Researcher: A glutamate with acidic neighbours all around it marks this site on a bacterial metallopeptidase family protein. The binder is a nanobody, numbered sequentially rather than by an antibody scheme.

Target: MNRTGFEKLVDQAIRELPREFRKKLSNVVVMVEASPSDELLDELEVPPGDTLFGLYEGTPLTERGFESPLYPDRIRIFQDPIEEECENEDEIKEEIKTTIVHEVAHFFGLDDDYLETLGY

Starting binder: EVQLLESGGGEVQPGGSLRLSCAASGFIFRRARMSWYRQAPGKQREWVSVINRFGRTYYAESVKGRFTISRDNAKNTLYLQMSSLRAEDTAVYYCAKSYYPGGGFETYWGQGTLVTVKP

A model of the two together, with the target as the first chain:
Amino acid sequence: MNRTGFEKLVDQAIRELPREFRKKLSNVVVMVEASPSDELLDELEVPPGDTLFGLYEGTPLTERGFESPLYPDRIRIFQDPIEEECENEDEIKEEIKTTIVHEVAHFFGLDDDYLETLGY
Amino acid sequence: EVQLLESGGGEVQPGGSLRLSCAASGFIFRRARMSWYRQAPGKQREWVSVINRFGRTYYAESVKGRFTISRDNAKNTLYLQMSSLRAEDTAVYYCAKSYYPGGGFETYWGQGTLVTVKP
């Protein structure tokens, strides 16, 4: 689908998340990108033949030697891998929700048992 | 903790068939994207196949038409049915829970099961 249609599904997916996840996203920039770059896949050591559906990035406060500006956390959602995995909009939305939940949970250290109680 | 245990490897003649199994625990299996990988001696581990939570399957070109991935969500078990086996299929085969990188989430691997295709 086009980028605008996919972004609408991302918005719907976020609204359908459990409250605690929506709260964690309140200060997070959500970005949609076509696909992960080869450089990103190599940097993250993604196994050959596999891909990324999303990536949560927390920006650490930099100290001397690193001149990064302070900015909010972001989550990047990769449209092409998700669409290739799915056959319709309902499946795409469910995959977006699962991607967001697992990336947030992984970044904040929420365990899989807790995710299970939420149906993820 | 995630645990993956492969079984079903062994020695087989060219053209033969073998079914690998992977018993999974420590996560919600029915919601996971599950994969098979293999590693031949002296080579990097390579992706073989994946099955997503909707039951859709995808294959590396080298095995397409010969291998079939499947899952039994009631038994928390992943399968790889291998047919028309060739010498180049000789490898240690690994079950994997798919990788979603984001601040330290790693692909979880099993111990592996050896498949040897001999004349």
């Amino acid at each position: 689908m086009n980028r605008t249609g996919f972004e609408k599904l991302v918005d719907q997916a976020i609204r359908e998340l459990p409250r605690e996840f929506r709260k964690k996203l309140s200060n997070v920039v959500v970005m949609v990108e076509a696909s992960p770059s080869d450089e990103l896949l190599d940097e993250l050591e993604v196994p050959p033949g596999d891909t990324l559906f999303g990536l949560y990035e927390g920006t650490p406060l930099t100290e001397r030697g690193f001149e990064s500006p302070l900015y909010p956390d972001r989550i990047r959602i990769f449209q092409d891998p998700i669409e290739e995995e799915c056959e319709n909009e309902d499946e795409i939305k469910e995959e977006i929700k699962t991607t967001i939940v697992h990336e947030v949970a992984h970044f904040f250290g929420l365990d899989d048992d807790y995710l299970e109680t939420l149906g993820y | 903790e995630v645990q993956l245990l492969e079984s079903g490897g062994g020695e087989v003649q060219p053209g033969g068939s073998l079914r690998l199994s992977c018993a999974a625990s420590g996560f919600i299996f029915r919601r996971a994207r599950m994969s098979w990988y293999r590693q031949a001696p002296g080579k990097q581990r390579e992706w073989v196949s994946v099955i997503n939570r909707f039951g859709r399957t995808y294959y590396a070109e080298s095995v397409k038409g010969r291998f079939t991935i499947s899952r039994d969500n009631a038994k928390n078990t992943l399968y790889l049915q291998m047919s028309s086996l060739r010498a180049e299929d000789t490898a240690v085969y690994y079950c994997a829970k798919s990788y979603y990188p984001g601040g330290g989430f790693e692909t979880y691997w099993g111990q592996g099961t050896l498949v040897t295709v001999k004349p």

Where do they meet?

Modeller: That glutamate, target E85, touches binder R33 in CDR1 and N52 in CDR2. CDR3 rests on target L52 and F53, and the framework on target P47 and G49. Every structure and effect on binding here comes from computation, not experiment.

Researcher: The start is our current lead. Binder R56 forms salt bridges with target E87 and E91, and binder Y100 rests against target F53. Which way does binding move with R56->K and Y100->N?

Modeller: Neither way, by prediction. The lysine hydrogen-bonds to the target's E84 backbone, and the asparagine to its T99 and F53 backbone. These bonds may offset the lost bridges.

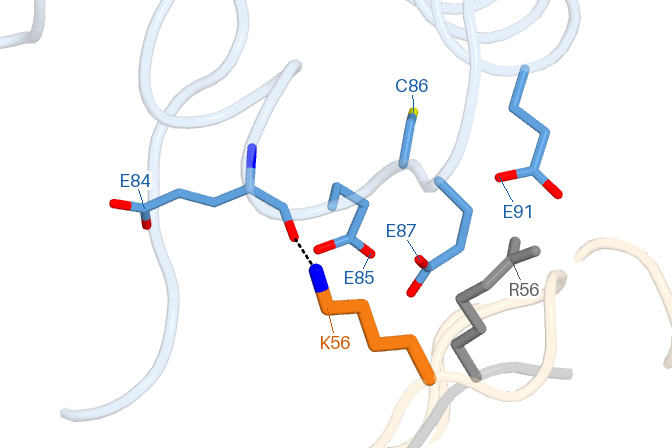
R56->K near target E84, E87 and E91, with the old side chain gray, the new one orange and target residues blue. Here and below, any dashes link polar atoms that lie close in one sampled model; the text goes by what most predictions agree on, which may be fewer bonds.

Researcher: Binder R33 makes salt bridges to target D50 and E85. Does R33->E impair binding?

Modeller: Yes, predicted binding is impaired. The mutant cannot be placed reliably, but a negative charge between those carboxylates probably turns attraction into repulsion.

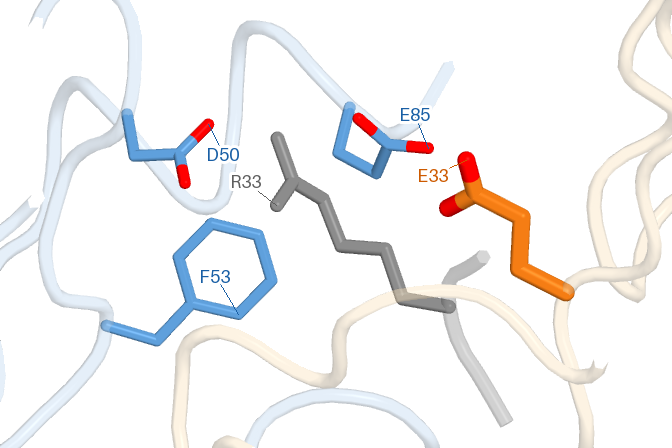
R33->E beside target D50, F53 and E85.

Researcher: Binder R53 pairs with target E95 and hydrogen-bonds to target T98 and the E94 backbone, while binder G104 grazes target H106. Up, down or flat after R53->K and G104->K?

Modeller: Flat, as modelled. Binder K53 keeps only the T98 bond, K104 finds no lasting partner, and binder Y100 gains a hydrogen bond to target D50. Keeping a positive charge at 53 may be enough.

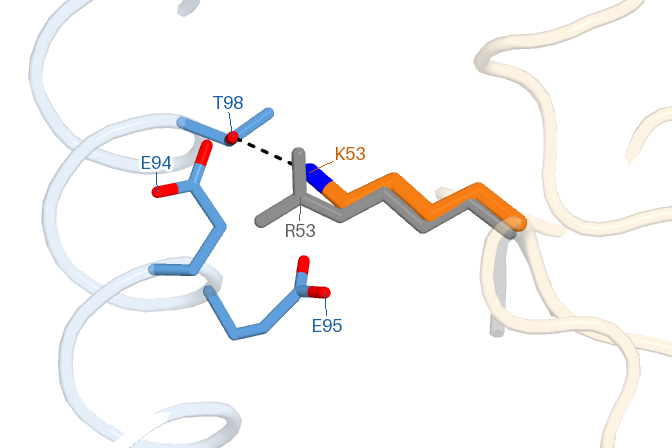
R53->K beside target E94, E95 and T98.

Researcher: Binder R31 lies against target G119 and Y120, bonding to the glycine's backbone, and binder Y99 has no stable contact. Do R31->K and Y99->Q make a stronger binder or a weaker one?

Modeller: A stronger one in the predictions, so it becomes the current lead. The lysine only brushes target G119, and the glutamine target H102. Such faint contacts don't explain the gain, and neither change can be credited alone.

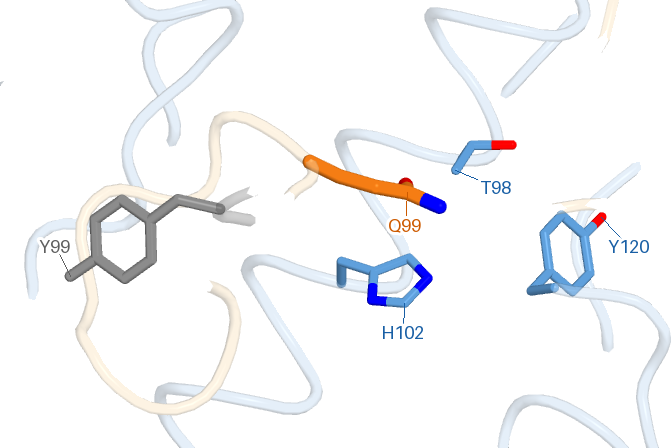
Y99->Q near target T98, H102 and Y120, with the old binder laid onto the new pose.

Researcher: Binder P101 lightly touches target L52, G54, L55 and E103, and binder Y108 hydrogen-bonds to target D112. What is the net effect of P101->L with Y108->H?

Modeller: A large predicted loss, with no trustworthy pose. Losing the proline's hold on CDR3's shape, the tyrosine's bond, or both could be responsible.

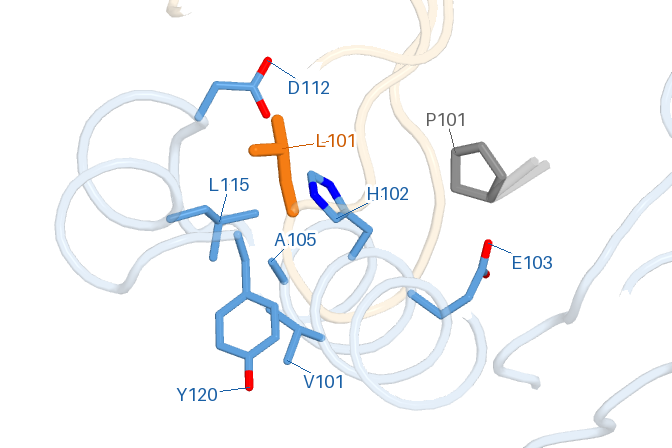
P101->L near target H102, E103 and D112, with the mutant laid onto the earlier design's pose.

Researcher: Binder F54 sits against target E91, and binder E106 skims target H106. Frankly, are F54->P and E106->T bad news?

Modeller: Yes, predicted binding suffers badly. The proline meets target E85 and E87, and the threonine has no steady partner. The binder shifts, losing its contact with target E116 and its bonds to the E85 and E94 backbones. The aromatic ring may have been holding CDR2 in position.

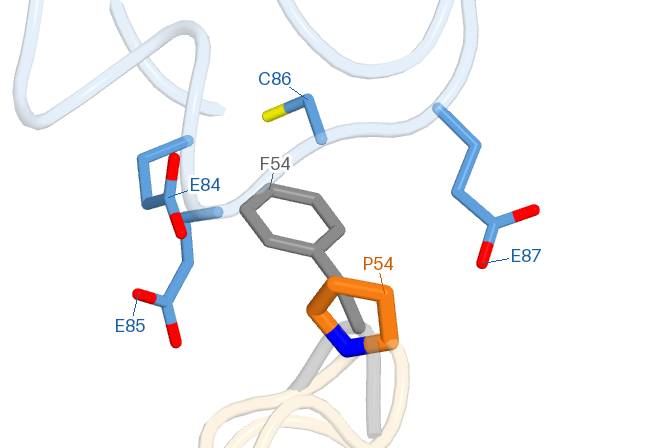
F54->P near target E85 and E87, with the old binder laid onto the new pose.

Researcher: Which way does binding go with F54->V alone, replacing that ring against target E91?

Modeller: It deteriorates sharply in the model. Valine settles on target E87 and the pose moves. Despite new backbone bonds elsewhere, binder R56 loses its bridge to target E91, and bonds to target E94 and D112 disappear. Valine seems too small to stand in for the ring.

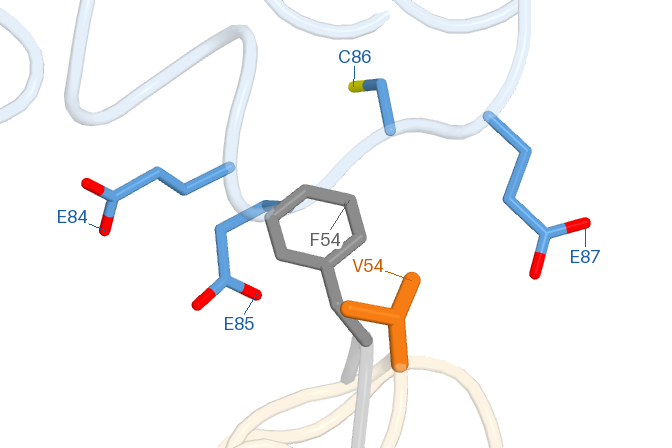
F54->V near target E85 and E87, with the old binder laid onto the new pose.

Researcher: Binder P101 has those light contacts around target L52, and binder E106 just reaches target H106. Do P101->V and E106->Y impair binding?

Modeller: No, computed binding is left intact. The valine grazes target H106, and the tyrosine holds nothing steadily. Binder Y100 now meets target E103, and binder F105 meets target V46 and L52, which may make up for the proline.

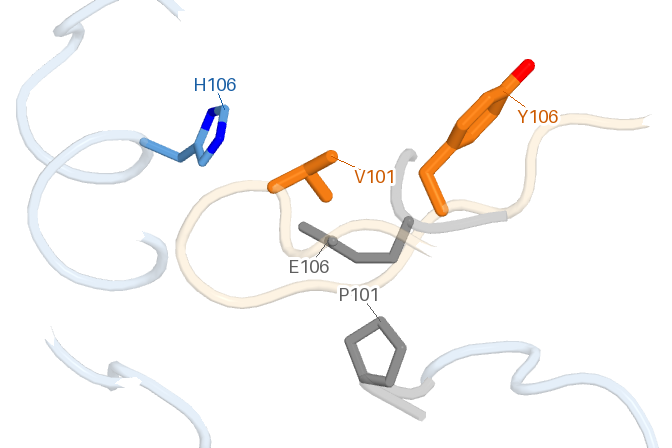
P101->V and E106->Y near target H106, with the old binder laid onto the new pose.

Researcher: In the current lead, binder F105 has no consistent contact. Up, down or flat after F105->Y?

Modeller: Flat, by prediction. The tyrosine lies against target V46, P47 and L52 and hydrogen-bonds to target D50. However, binder Y108 loses its bond to target D112, so gains and losses may cancel.

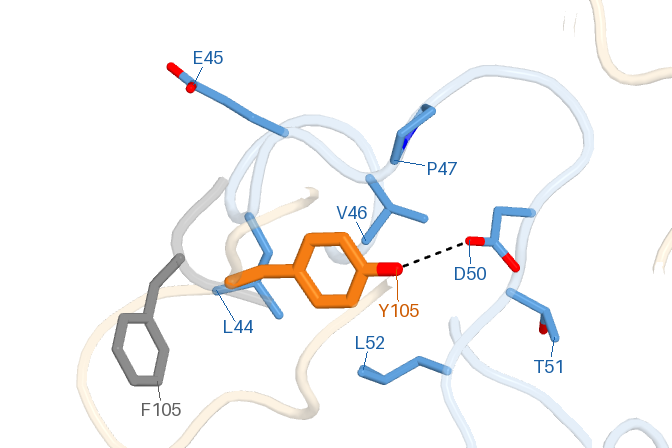
F105->Y near target V46, P47, D50 and L52, with the old binder laid onto the new pose.

Researcher: Back to binder F54, against target E91. Is the F54->W mutant stronger or weaker?

Modeller: Stronger, as modelled, and the change joins R31->K and Y99->Q in the current lead. Tryptophan spans target E91 and E94. Its broader ring probably covers more of the glutamates' nonpolar stems, outweighing lost hydrogen bonds to the target's E84 and E94 backbones.

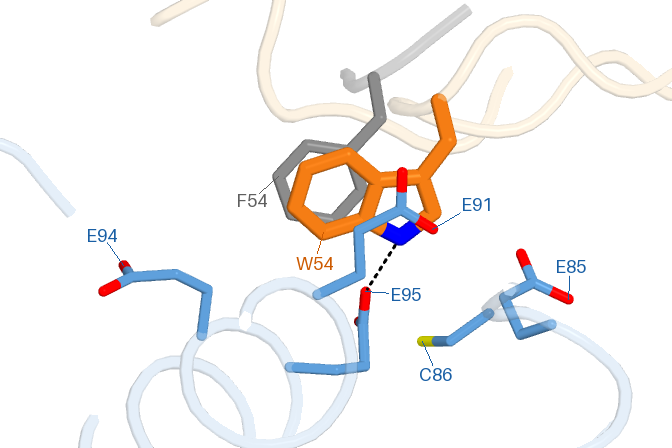
F54->W beside target E91, E94 and E95.

Researcher: Binder I28 now rests on target E116, G119 and Y120, and binder R33 still bridges target D50 and E85. What is the net effect of I28->Q with R33->Y?

Modeller: A heavy loss in expected binding, and no dependable pose. Tyrosine cannot form those salt bridges, which is a plausible cause, though the glutamine may contribute.

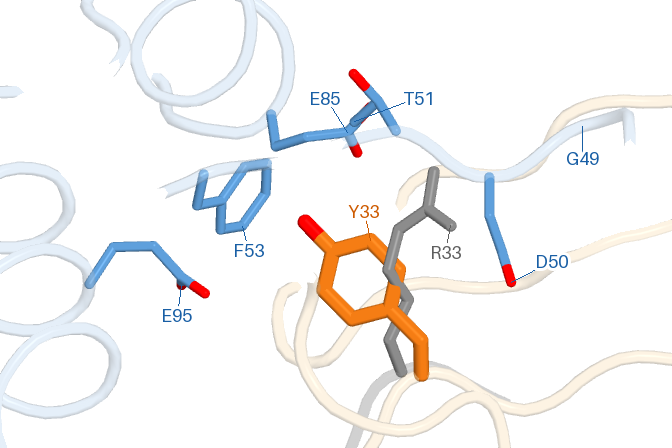
R33->Y beside target D50, F53 and E85.

Researcher: Binder N52 hydrogen-bonds to the side chain and backbone of target E85, and binder W54 covers target E91 and E94. Are N52->R and W54->N bad news?

Modeller: Yes, modelled binding falls steeply. Both new residues touch target E85, and the arginine bonds to the target's G49 backbone. The binder loses its bridge to target E91 and hydrogen bonds to target E95 and T98. That fits a need for a ring at 54, although the two effects cannot be separated.

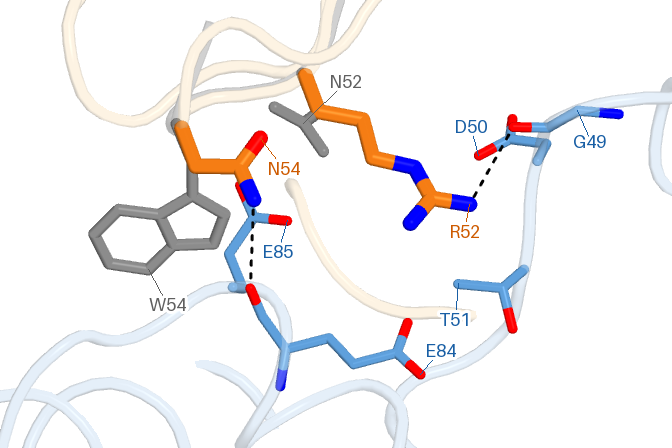
W54->N and N52->R near target G49 and E85, with the old binder laid onto the new pose.

Researcher: Binder R33 pairs with target D50 and E85, and binder R53 holds target E95 and T98. Which direction does binding take with R33->Y and R53->Q?

Modeller: It is predicted to deteriorate greatly. The pose is too uncertain to read, but removing two positive charges probably weakens attraction to this acidic surface.

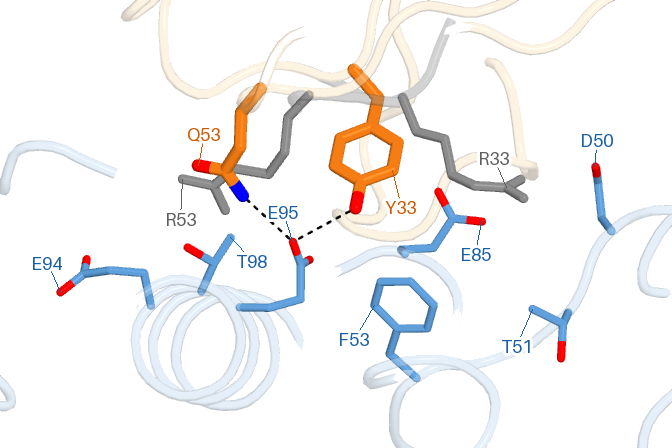
R33->Y and R53->Q near target D50, E85, E95 and T98.

Researcher: Binder P101 leans on target L52 in the current lead. Does P101->H impair binding?

Modeller: Yes, computed binding is impaired. Histidine only skims target E103 and H106, and the neighbouring binder Y100 lets go of target E95 and T98. Since the valine mutant holds up and the leucine mutant does not, a compact residue may fit best, though both carry a second change.

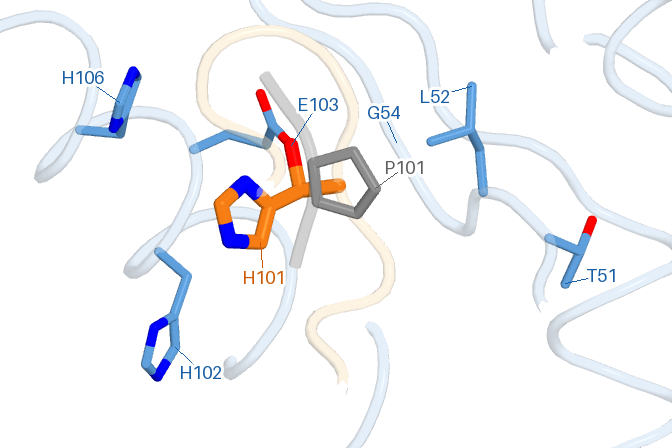
P101->H near target L52, E103 and H106.

Researcher: Binder I28 contacts target E116, G119 and Y120, and binder N52 bonds to target E85. Up, down or flat after I28->Y and N52->H?

Modeller: Down, by prediction. Tyrosine keeps the same partners, while histidine touches target E85 without hydrogen-bonding to it, and binder R56 loses its bridge to target E91. The missing polar contacts are the likelier cause.

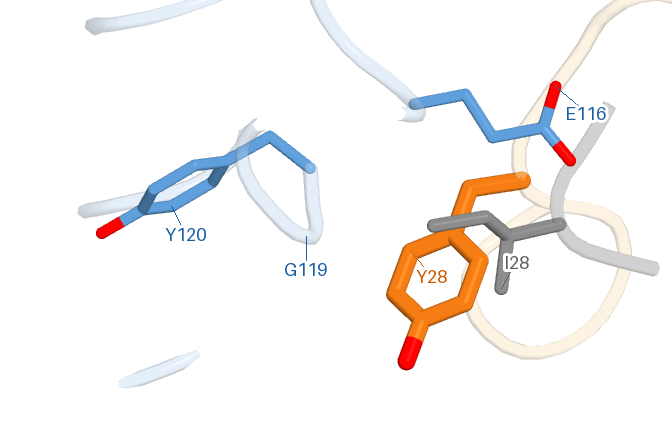
I28->Y beside target E116, G119 and Y120.

Researcher: Binder R56 bridges target E87 and E91 and bonds to the target's E85 backbone. Does R56->L give a stronger binder or a weaker one?

Modeller: A weaker one in the model. Leucine hardly reaches target E84 and E85, and binder Y100 loses target F53 and E95. Given the tolerated lysine mutant, positive charge here may matter more than particular bridges.

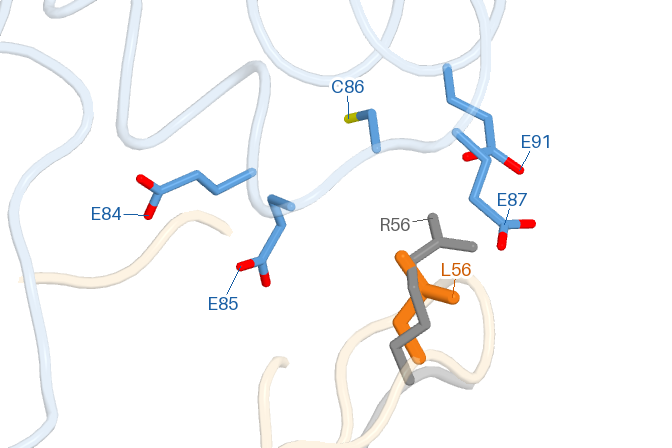
R56->L near target E84, E85, E87 and E91.

Researcher: Binder I28 sits on target E116, G119 and Y120, and binder Y58 brushes target E84. What is the net effect of I28->T with Y58->R?

Modeller: A predicted net gain, so both changes are kept. Threonine hydrogen-bonds to target E116, while arginine lies along target E84 and forms a salt bridge with E85. The pose shifts, bringing the framework's Y37 to target D50 and its Q44 to target P48, though binder K31 loses a bond to target G119. Both new residues plausibly suit their acidic partners, but their shares are unknown.

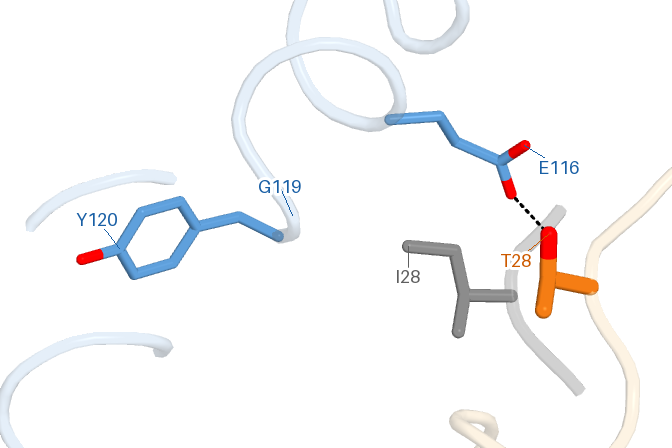
I28->T beside target E116, G119 and Y120.

Researcher: Which design ranks highest overall?

Modeller: The one carrying I28->T, R31->K, F54->W, Y58->R and Y99->Q. Its predicted binding is far better than the start's, with moderate confidence in the modelled interface.

Final binder: EVQLLESGGGEVQPGGSLRLSCAASGFTFRKARMSWYRQAPGKQREWVSVINRWGRTRYAESVKGRFTISRDNAKNTLYLQMSSLRAEDTAVYYCAKSQYPGGGFETYWGQGTLVTVKP

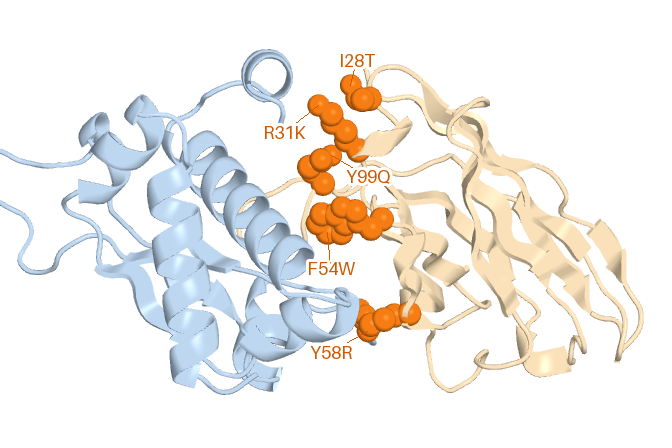
The whole final complex, with the target pale blue, the binder pale orange and side chains that differ from the start as orange spheres.

Researcher: What does this target want from a binder?

Modeller: The predictions favor positive charge facing its acidic patch: binder R33 and R58 against target E85, and binder R56 against target E87 and E91. Lysine appears tolerable at binder positions 53 and 56. They also favor a large aromatic at binder position 54, with tryptophan covering target E91, E94 and E95.

More tentatively, they favor small hydrogen-bonding side chains at binder positions 28 and 52, facing target E116 and E85, and a compact residue at 101, where CDR3 pairs backbone to backbone with target F53 and G54. They argue against glutamate or tyrosine at binder position 33, small residues at 54, leucine at 56, and probably extra bulk at 52 or 101.